# Designing a minibinder against C11orf68

The target is human UPF0696 protein C11orf68.

Target sequence: EDGFTAEHLAAEAMAADMDPWLVFDARTTPATELDAWLAKYPPSQVTRYGDPGSPNSEPVGWIAVYGQGYSPNSGDVQGLQAAWEALQTSGRPITPGTLRQLAITHHVLSGKWLMHLAPGFKLDHAWAGIARAVVEGQLQVAKVSPRAKEGGRQVICVYTDDFTDRLGVLEADSAIRAAGIKCLLTYKPDVYTYLGIYRANRWHLCPTLYESRFQLGGSARGSRVLDRANNVELT

Starting binder, the first reference: SETIEVTVTEETSPEEVAEEIVKALEEGAEKVRLTAYGREAIERAWEAIIIVAKRLGYRITVTIEREDGKYIITISLEKE

Predicted complex (target, then binder):
């Protein structure tokens, strides 16, 4: 029952990854052009398949902003996937430590802070703040889903390059909060996505490593970051 | 305040470090500072933190800093 839902979501994510992306690339585009680009392509109006009246006439899988320091490197994903299959048949325990070691061995270290927002001003404003933080160099890479035909929440993904570098993950959280974002954030390493491991999985793994909750006035960071599985707060 | 210093290396047992930390905290230490250099040592330090959290049975708060390429992880107990 829920297994079909997980497979369906994975297939939709792969299709979006393979469709064209709308990209503002700070490595090749002057920062002064960002505001016009944001006004042309607000994520609440960019449609997944190019609906009439939207700013895009063709399918859009993702809307993305690349910072000047962005260096794409997915690592050895094929080797990771092969090692994962071998591990599953080996009889060895599958634990969060096992996944972390696979990610390190195969250099699949990226991860992302996620936020889910309904279409409209709040989403577009949050995305604009994130996009500016990327172009200004406080963040490296972000993407936001386009509007689905059915409506529903859209997702902003803010990437970090090494989920095992916990300070780097916390610094990205701080940059997101400095952009004025007050909603719940969750952090997921890309290794779980590449292996198709979602919240409902047979190994009882938790793909969400951290939750970040906005905290007014009480924290130098502006948020509380919790490793919920291990009950450790990071500051 | 009373601060206990622990250096974590690639050869360190996370279980033994965790025992040292729990003992120090139970004896009244206000802070325990772990220093680790390099990925393996940092992962062993984090494993020790997880063990400590399990042993104590309540949420602990850690601060993570980087100085000269080293991770400095500080566990602080704040009086309620």
């Amino acid at each position: 029952e829920d297994g079909f839902t997980a497979e369906h979501l994975a297939a939709e994510a792969m299709a979006a990854d393979m469709d064209p992306w709308l990209v503002f690339d700070a490595r090749t585009t002057p920062a002064t052009e960002l505001d016009a680009w944001l006004a042309k392509y607000p994520p609440s109006q960019v449609t997944r398949y190019g609906d009439p009246g939207s700013p895009n006439s063709e399918p859009v899988g993702w809307i993305a902003v690349y910072g000047q320091g962005y260096s794409p490197n997915s690592g050895d994903v094929q080797g990771l996937q092969a090692a994962w299959e071998a591990l599953q048949t080996s009889g060895r325990p599958i634990t969060p430590g096992t996944l972390r070691q696979l990610a390190i061995t195969h250099h699949v270290l990226s991860g992302k802070w996620l936020m889910h927002l309904a279409p409209g001003f709040k989403l577009d404003h949050a995305w604009a703040g994130i996009a500016r933080a990327v172009v200004e160099g406080q963040l490296q890479v972000a993407k936001v889903s386009p509007r689905a035909k059915e409506g529903g929440r859209q997702v902003i993904c803010v990437y970090t390059d090494d989920f095992t570098d916990r300070l780097g993950v916390l610094e990205a959280d701080s940059a997101i909060r400095a952009a004025g974002i007050k909603c719940l954030l969750t952090y997921k390493p890309d290794v779980y996505t590449y292996l198709g491991i979602y919240r409902a999985n047979r190994w009882h793994l938790c793909p969400t490593l951290y939750e970040s909750r906005f905290q007014l006035g009480g924290s130098a960071r502006g948020s509380r970051v919790l490793d919920r599985a291990n009950n450790v707060e990071l500051t | 305040s009373e601060t206990i210093e622990v250096t974590v290396t690639e050869e360190t047992s996370p279980e033994e470090v965790a025992e040292e930390i729990v003992k120090a905290l139970e004896e009244g230490a206000e802070k325990v500072r772990l220093t680790a250099y390099g990925r393996e040592a940092i992962e062993r330090a984090w494993e020790a933190i997880i063990i400590v959290a399990k042993r104590l049975g309540y949420r602990i708060t850690v601060t993570i800093e980087r100085e000269d390429g080293k991770y400095i992880i500080t566990i602080s107990l704040e009086k309620e």

Every structure and effect described here rests on computational prediction rather than measurement.

1. Consider Val52Ala, Thr61Val and Glu78Lys. Together they are predicted to hurt binding, so the starting design remains the reference. In the binder's third strand, position 61 shifts its packing from target Thr235 to Glu233. The new loop lysine forms a salt bridge with target Glu233 but lies near the like charge of Arg224, while position 52 has no steady target contact in either form. Binder Val62 also loses a backbone hydrogen bond to target Thr235. No single replacement can be blamed.

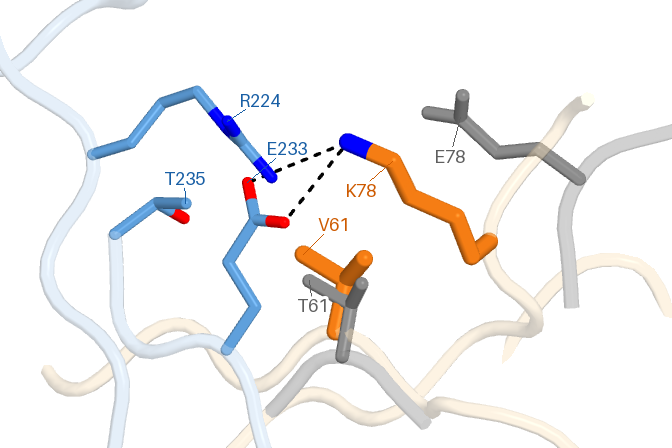
Thr61Val and Glu78Lys, with old side chains in gray, new ones in orange, and target Arg224, Glu233 and Thr235 in blue. Only one of the repeated predictions is pictured each time, with dashes for its possible hydrogen bonds; the discussion ignores those that don't recur across predictions.

2. The predicted effect of Ile50Met, Val52Ala and Tyr71Thr on binding is negative, and the variant is dropped. Tyr71, in the binder's fourth strand, hydrogen-bonds to target Asp165 and the backbone of Arg166 and Leu167, and also rests against Leu167. The short threonine keeps none of these contacts, whereas binder position 50 still meets target Asn230. Losing the tyrosine's contacts with little in return may explain the decline, though its role is not isolated.

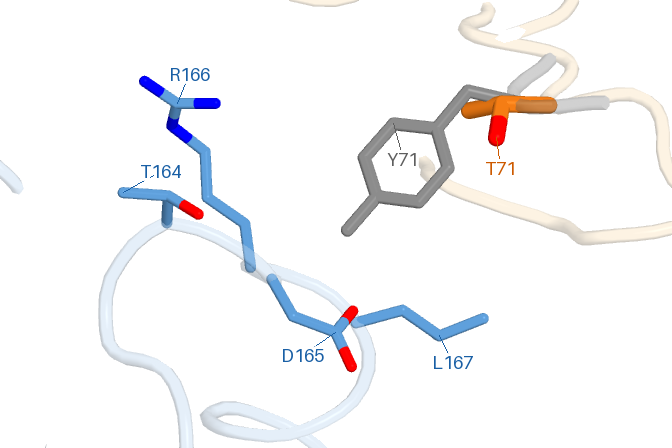
Tyr71Thr with target Thr164, Asp165, Arg166 and Leu167.

3. For the variant with Ile50Met and Ile73Tyr, predicted affinity rises slightly, making it the new reference. In the binder's second helix, methionine lies against target Asn230 as isoleucine does. In the fourth strand, Ile73 has no lasting target contact, but the longer, hydroxyl-bearing tyrosine hydrogen-bonds to target Arg166. Binder Ile64 also gains a backbone hydrogen bond with target Thr235. These bonds plausibly outweigh some packing lost elsewhere.

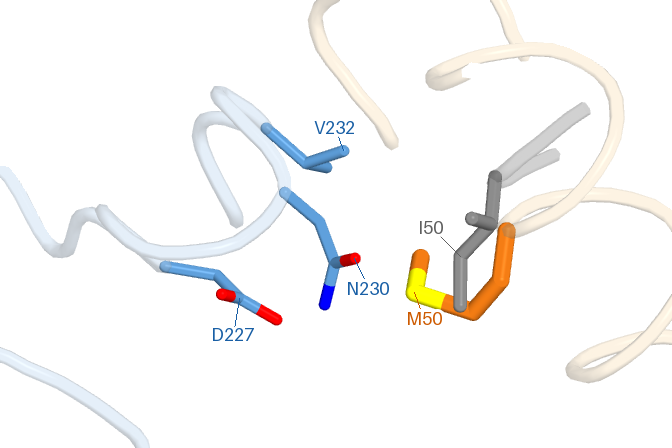
Ile50Met with target Asp227, Asn230 and Val232.

4. The Tyr58His variant's modelled engagement with the target remains about steady, and the reference stands. Either ring at this binder loop position only grazes target Asn231, so there seems little to gain or lose.

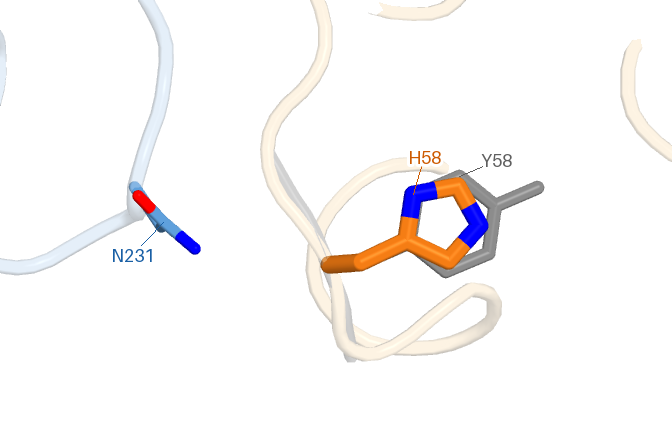
Tyr58His with target Asn231.

5. The Thr63Val variant looks like an even trade in the predictions and is not kept. Valine resembles threonine in shape but lacks its hydroxyl, so a hydrogen bond from the binder's third strand to target Thr235 gives way to a glancing contact. Elsewhere, binder Ile64 gains packing against target Leu234, while binder Tyr71 loses packing against target Leu167. The hydrogen bond appears dispensable.

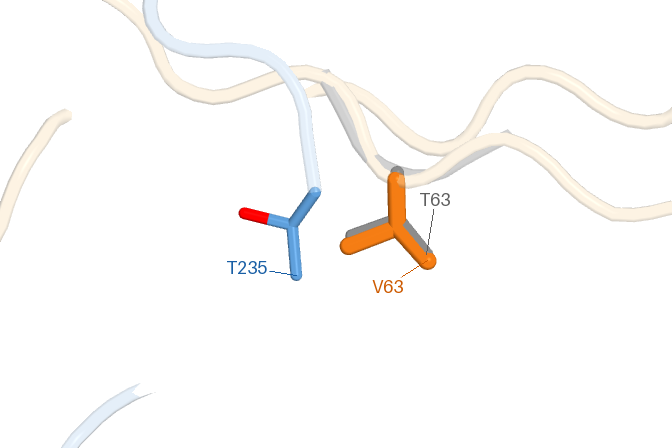
Thr63Val with target Thr235.

6. The binder with Glu26Lys, Met50Ile and Thr63Val is expected to bind about as avidly as the reference, which stays. Position 26, in the binder's first helix, holds no steady target contact with either charge. Isoleucine preserves the contact with target Asn230, and valine substitutes packing for the hydrogen bond to target Thr235. Binder Glu47 gains a salt bridge with target Arg100, but the packing around binder Ile64 shifts, and no net benefit emerges.

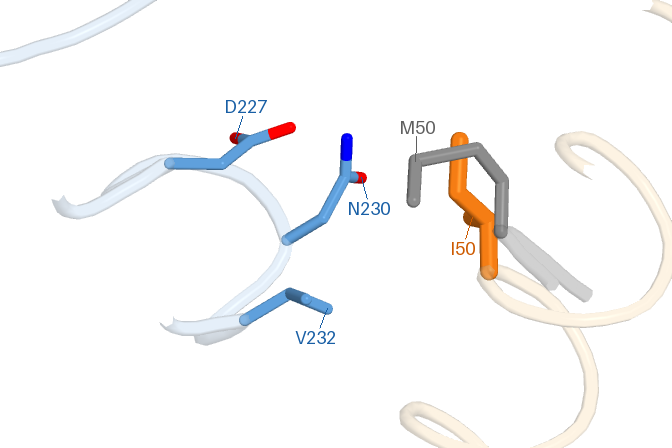
Met50Ile with target Asp227, Asn230 and Val232.

7. Take Thr61Leu. It is predicted to hurt binding slightly and is set aside. Threonine in the binder's third strand only brushes target Glu233 and Thr235, whereas leucine settles against Glu233. However, binder Ile64 loses its backbone hydrogen bond with target Thr235 and its packing against Arg166 and Leu170. The larger side chain may disturb the way the binder and target strands pair.

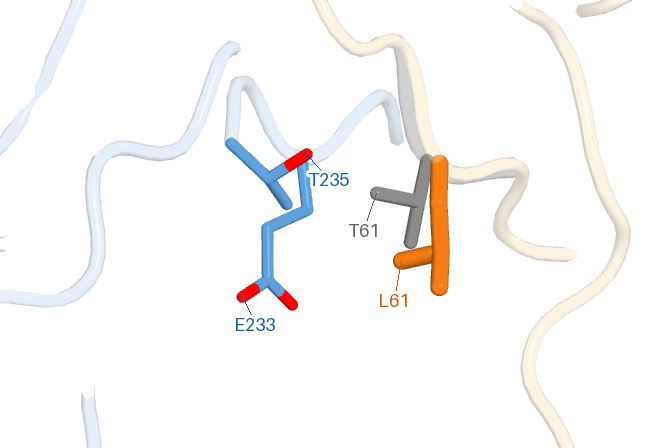
Thr61Leu with target Glu233 and Thr235.

8. The computed effect of Thr61Val on binding is slightly positive, and this variant becomes the reference. Like threonine, valine only skims target Glu233 and Thr235, so the contacts do not explain the gain. Valine is compact, β-branched and well suited to strands, and may support the paired backbone better than threonine or leucine. This suggests that the decline in variant 1 arises from its other replacements or its different background.

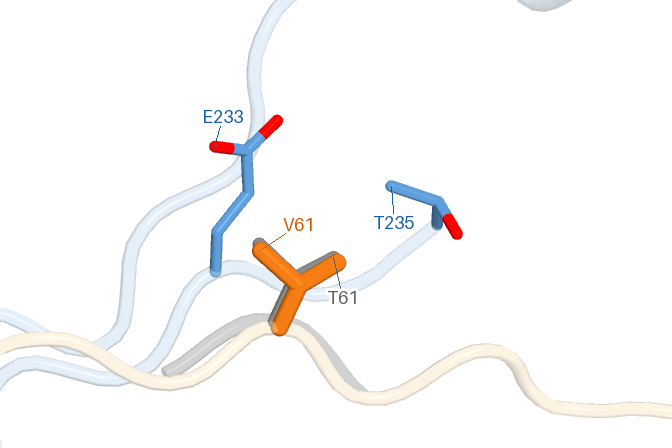
Thr61Val with target Glu233 and Thr235.

9. For the variant with Ile42Met and Val52Ala, predicted affinity stays about level, and neither replacement is retained. Both lie in the binder's second helix. Position 42 exchanges a faint contact with target Arg166 for one with Thr164, and position 52 remains uninvolved. Binder Val61 and Ile64 gain packing along the target strand, perhaps offsetting contacts lost at target Asp165 and Leu167.

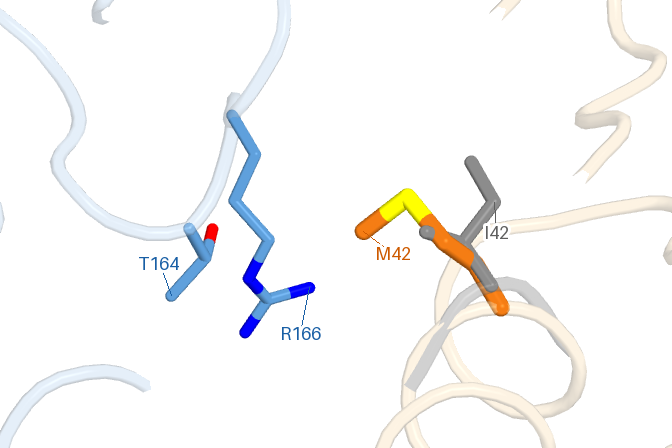
Ile42Met with target Thr164 and Arg166.

10. With Glu20Arg, Glu26Lys and Met50Ile, modelled engagement remains roughly steady, leaving the reference unchanged. Both charge reversals sit in the binder's first helix and form no persistent target contacts. Isoleucine again takes methionine's place against target Asn230, suggesting that either nonpolar side chain serves.

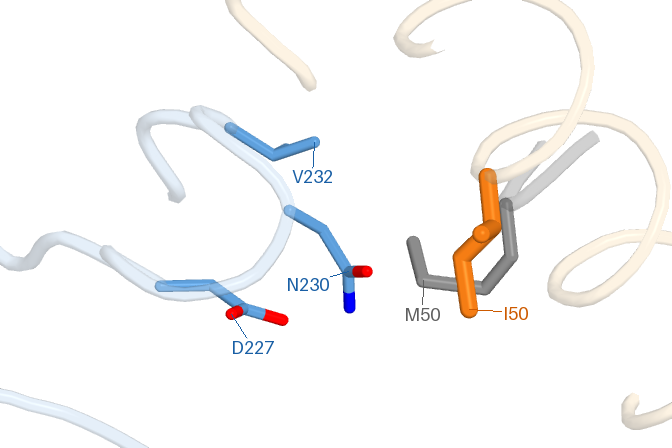
Met50Ile with target Asp227, Asn230 and Val232.

11. The Glu65Arg variant looks neither better nor worse in the predictions and is not adopted. Glutamate in the binder's third strand lightly touches target Leu167. Arginine instead hydrogen-bonds to the backbone of target Thr235, but brings its positive charge near target Arg221. The bond and the repulsion may cancel.

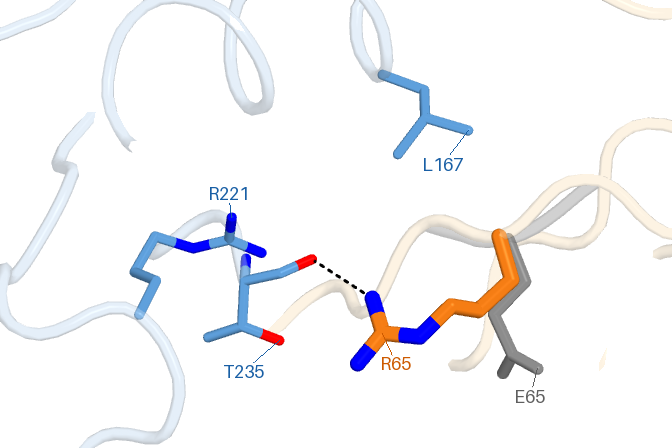
Glu65Arg with target Leu167, Arg221 and Thr235.

12. The binder with Glu26Lys, Val52Ala, Thr63Val and Tyr71Met is expected to bind slightly more avidly than the reference, and takes its place. Binder Val63 lies more fully against target Thr235, and binder Ile64 gains contact with target Leu234, while positions 26 and 52 still have no steady partners. Methionine gives up all of the tyrosine's contacts with target Asp165, Arg166 and Leu167. Unlike variant 2, this binder has Tyr73 bonded to target Arg166, which may make that loss tolerable. The gain belongs to the replacements as a group.

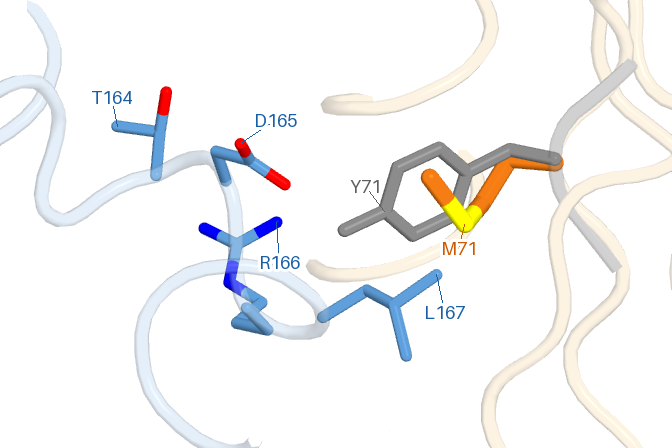
Tyr71Met with target Thr164, Asp165, Arg166 and Leu167.

13. Consider Glu47Gln, Arg59Trp and Tyr73Trp. They are predicted to hurt binding severely, and the reference holds. Neutral glutamine in the binder's second helix loses the salt bridge to target Arg100, and tryptophan at 73 loses the hydrogen bond to target Arg166. At binder loop position 59, tryptophan removes a positive charge near target Arg224 and Arg228, keeps the contacts with Leu226 and Asn231, and spreads onto Asp227, Arg228 and Val232. Meanwhile, binder Arg39 loses its bonds to target Asp162 and Thr164. Broader packing apparently cannot repay the lost polar contacts, although each replacement's share is unknown.

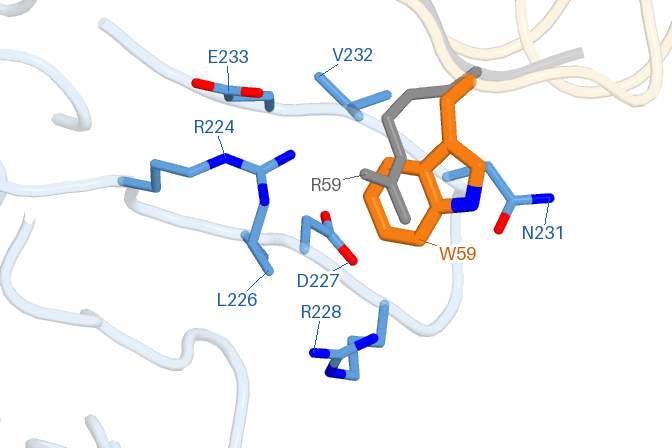
Arg59Trp with target Arg224, Leu226, Asp227, Arg228, Asn231, Val232 and Glu233.

14. The predicted effect of Arg39His and Met50Leu on binding is about neutral, so the reference is kept. Histidine in the binder's second helix retains the hydrogen bond to target Thr164 and exchanges the salt bridge with Asp162 for packing against Ile104, which may compensate. Leucine meets target Asn230 as methionine and isoleucine do.

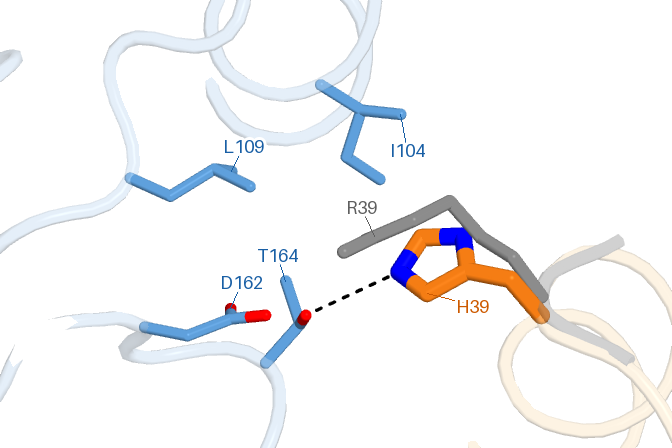
Arg39His with target Ile104, Leu109, Asp162 and Thr164.

The best design overall is variant 12, which carries Glu26Lys, Ile50Met, Val52Ala, Thr61Val, Thr63Val, Tyr71Met and Ile73Tyr. Although each accepted step is slight, it is predicted to bind far better than the starting design, and its interface is modelled with confidence.

Final binder: SETIEVTVTEETSPEEVAEEIVKALKEGAEKVRLTAYGREAIERAWEAIMIAAKRLGYRIVVVIEREDGKMIYTISLEKE

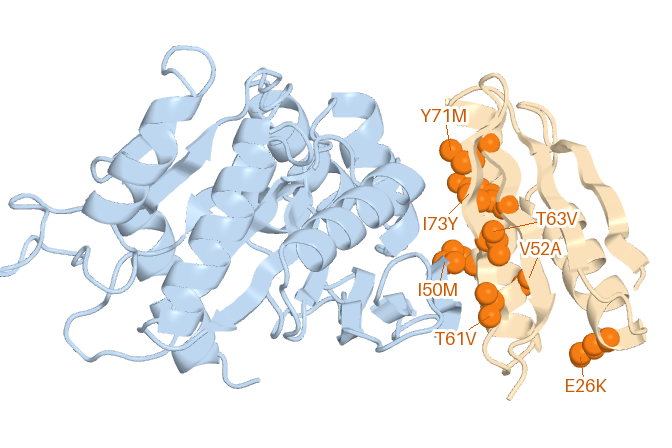
The final complex, with the target in pale blue, the binder in pale orange and side chains that differ from the start as orange spheres.

Against this target, the predictions favor a binder strand that pairs with the target's terminal strand. Binder Ile60, Val62 and Ile64 make backbone hydrogen bonds along target Asn231, Glu233 and Thr235, while their branched nonpolar side chains cover target Val232, Leu234, Leu167 and Leu170. Valine is preferred at binder position 61 and accepted at 63. From the second helix, the large ring of binder Trp46 rests on target Arg166 and Leu234, and position 50 accommodates methionine, isoleucine or leucine.

Around this core, the predictions favor complementary polar groups: acidic binder residues at 43 and 47 for target Arg100, binder Glu43 and Tyr73 for target Arg166, binder Arg66 for target Asp165, and a hydrogen-bonding side chain at 39 for target Thr164. They disfavor leucine at 61 and combinations that sacrifice the polar contacts of positions 39, 47 and 73, even when a larger side chain adds packing elsewhere.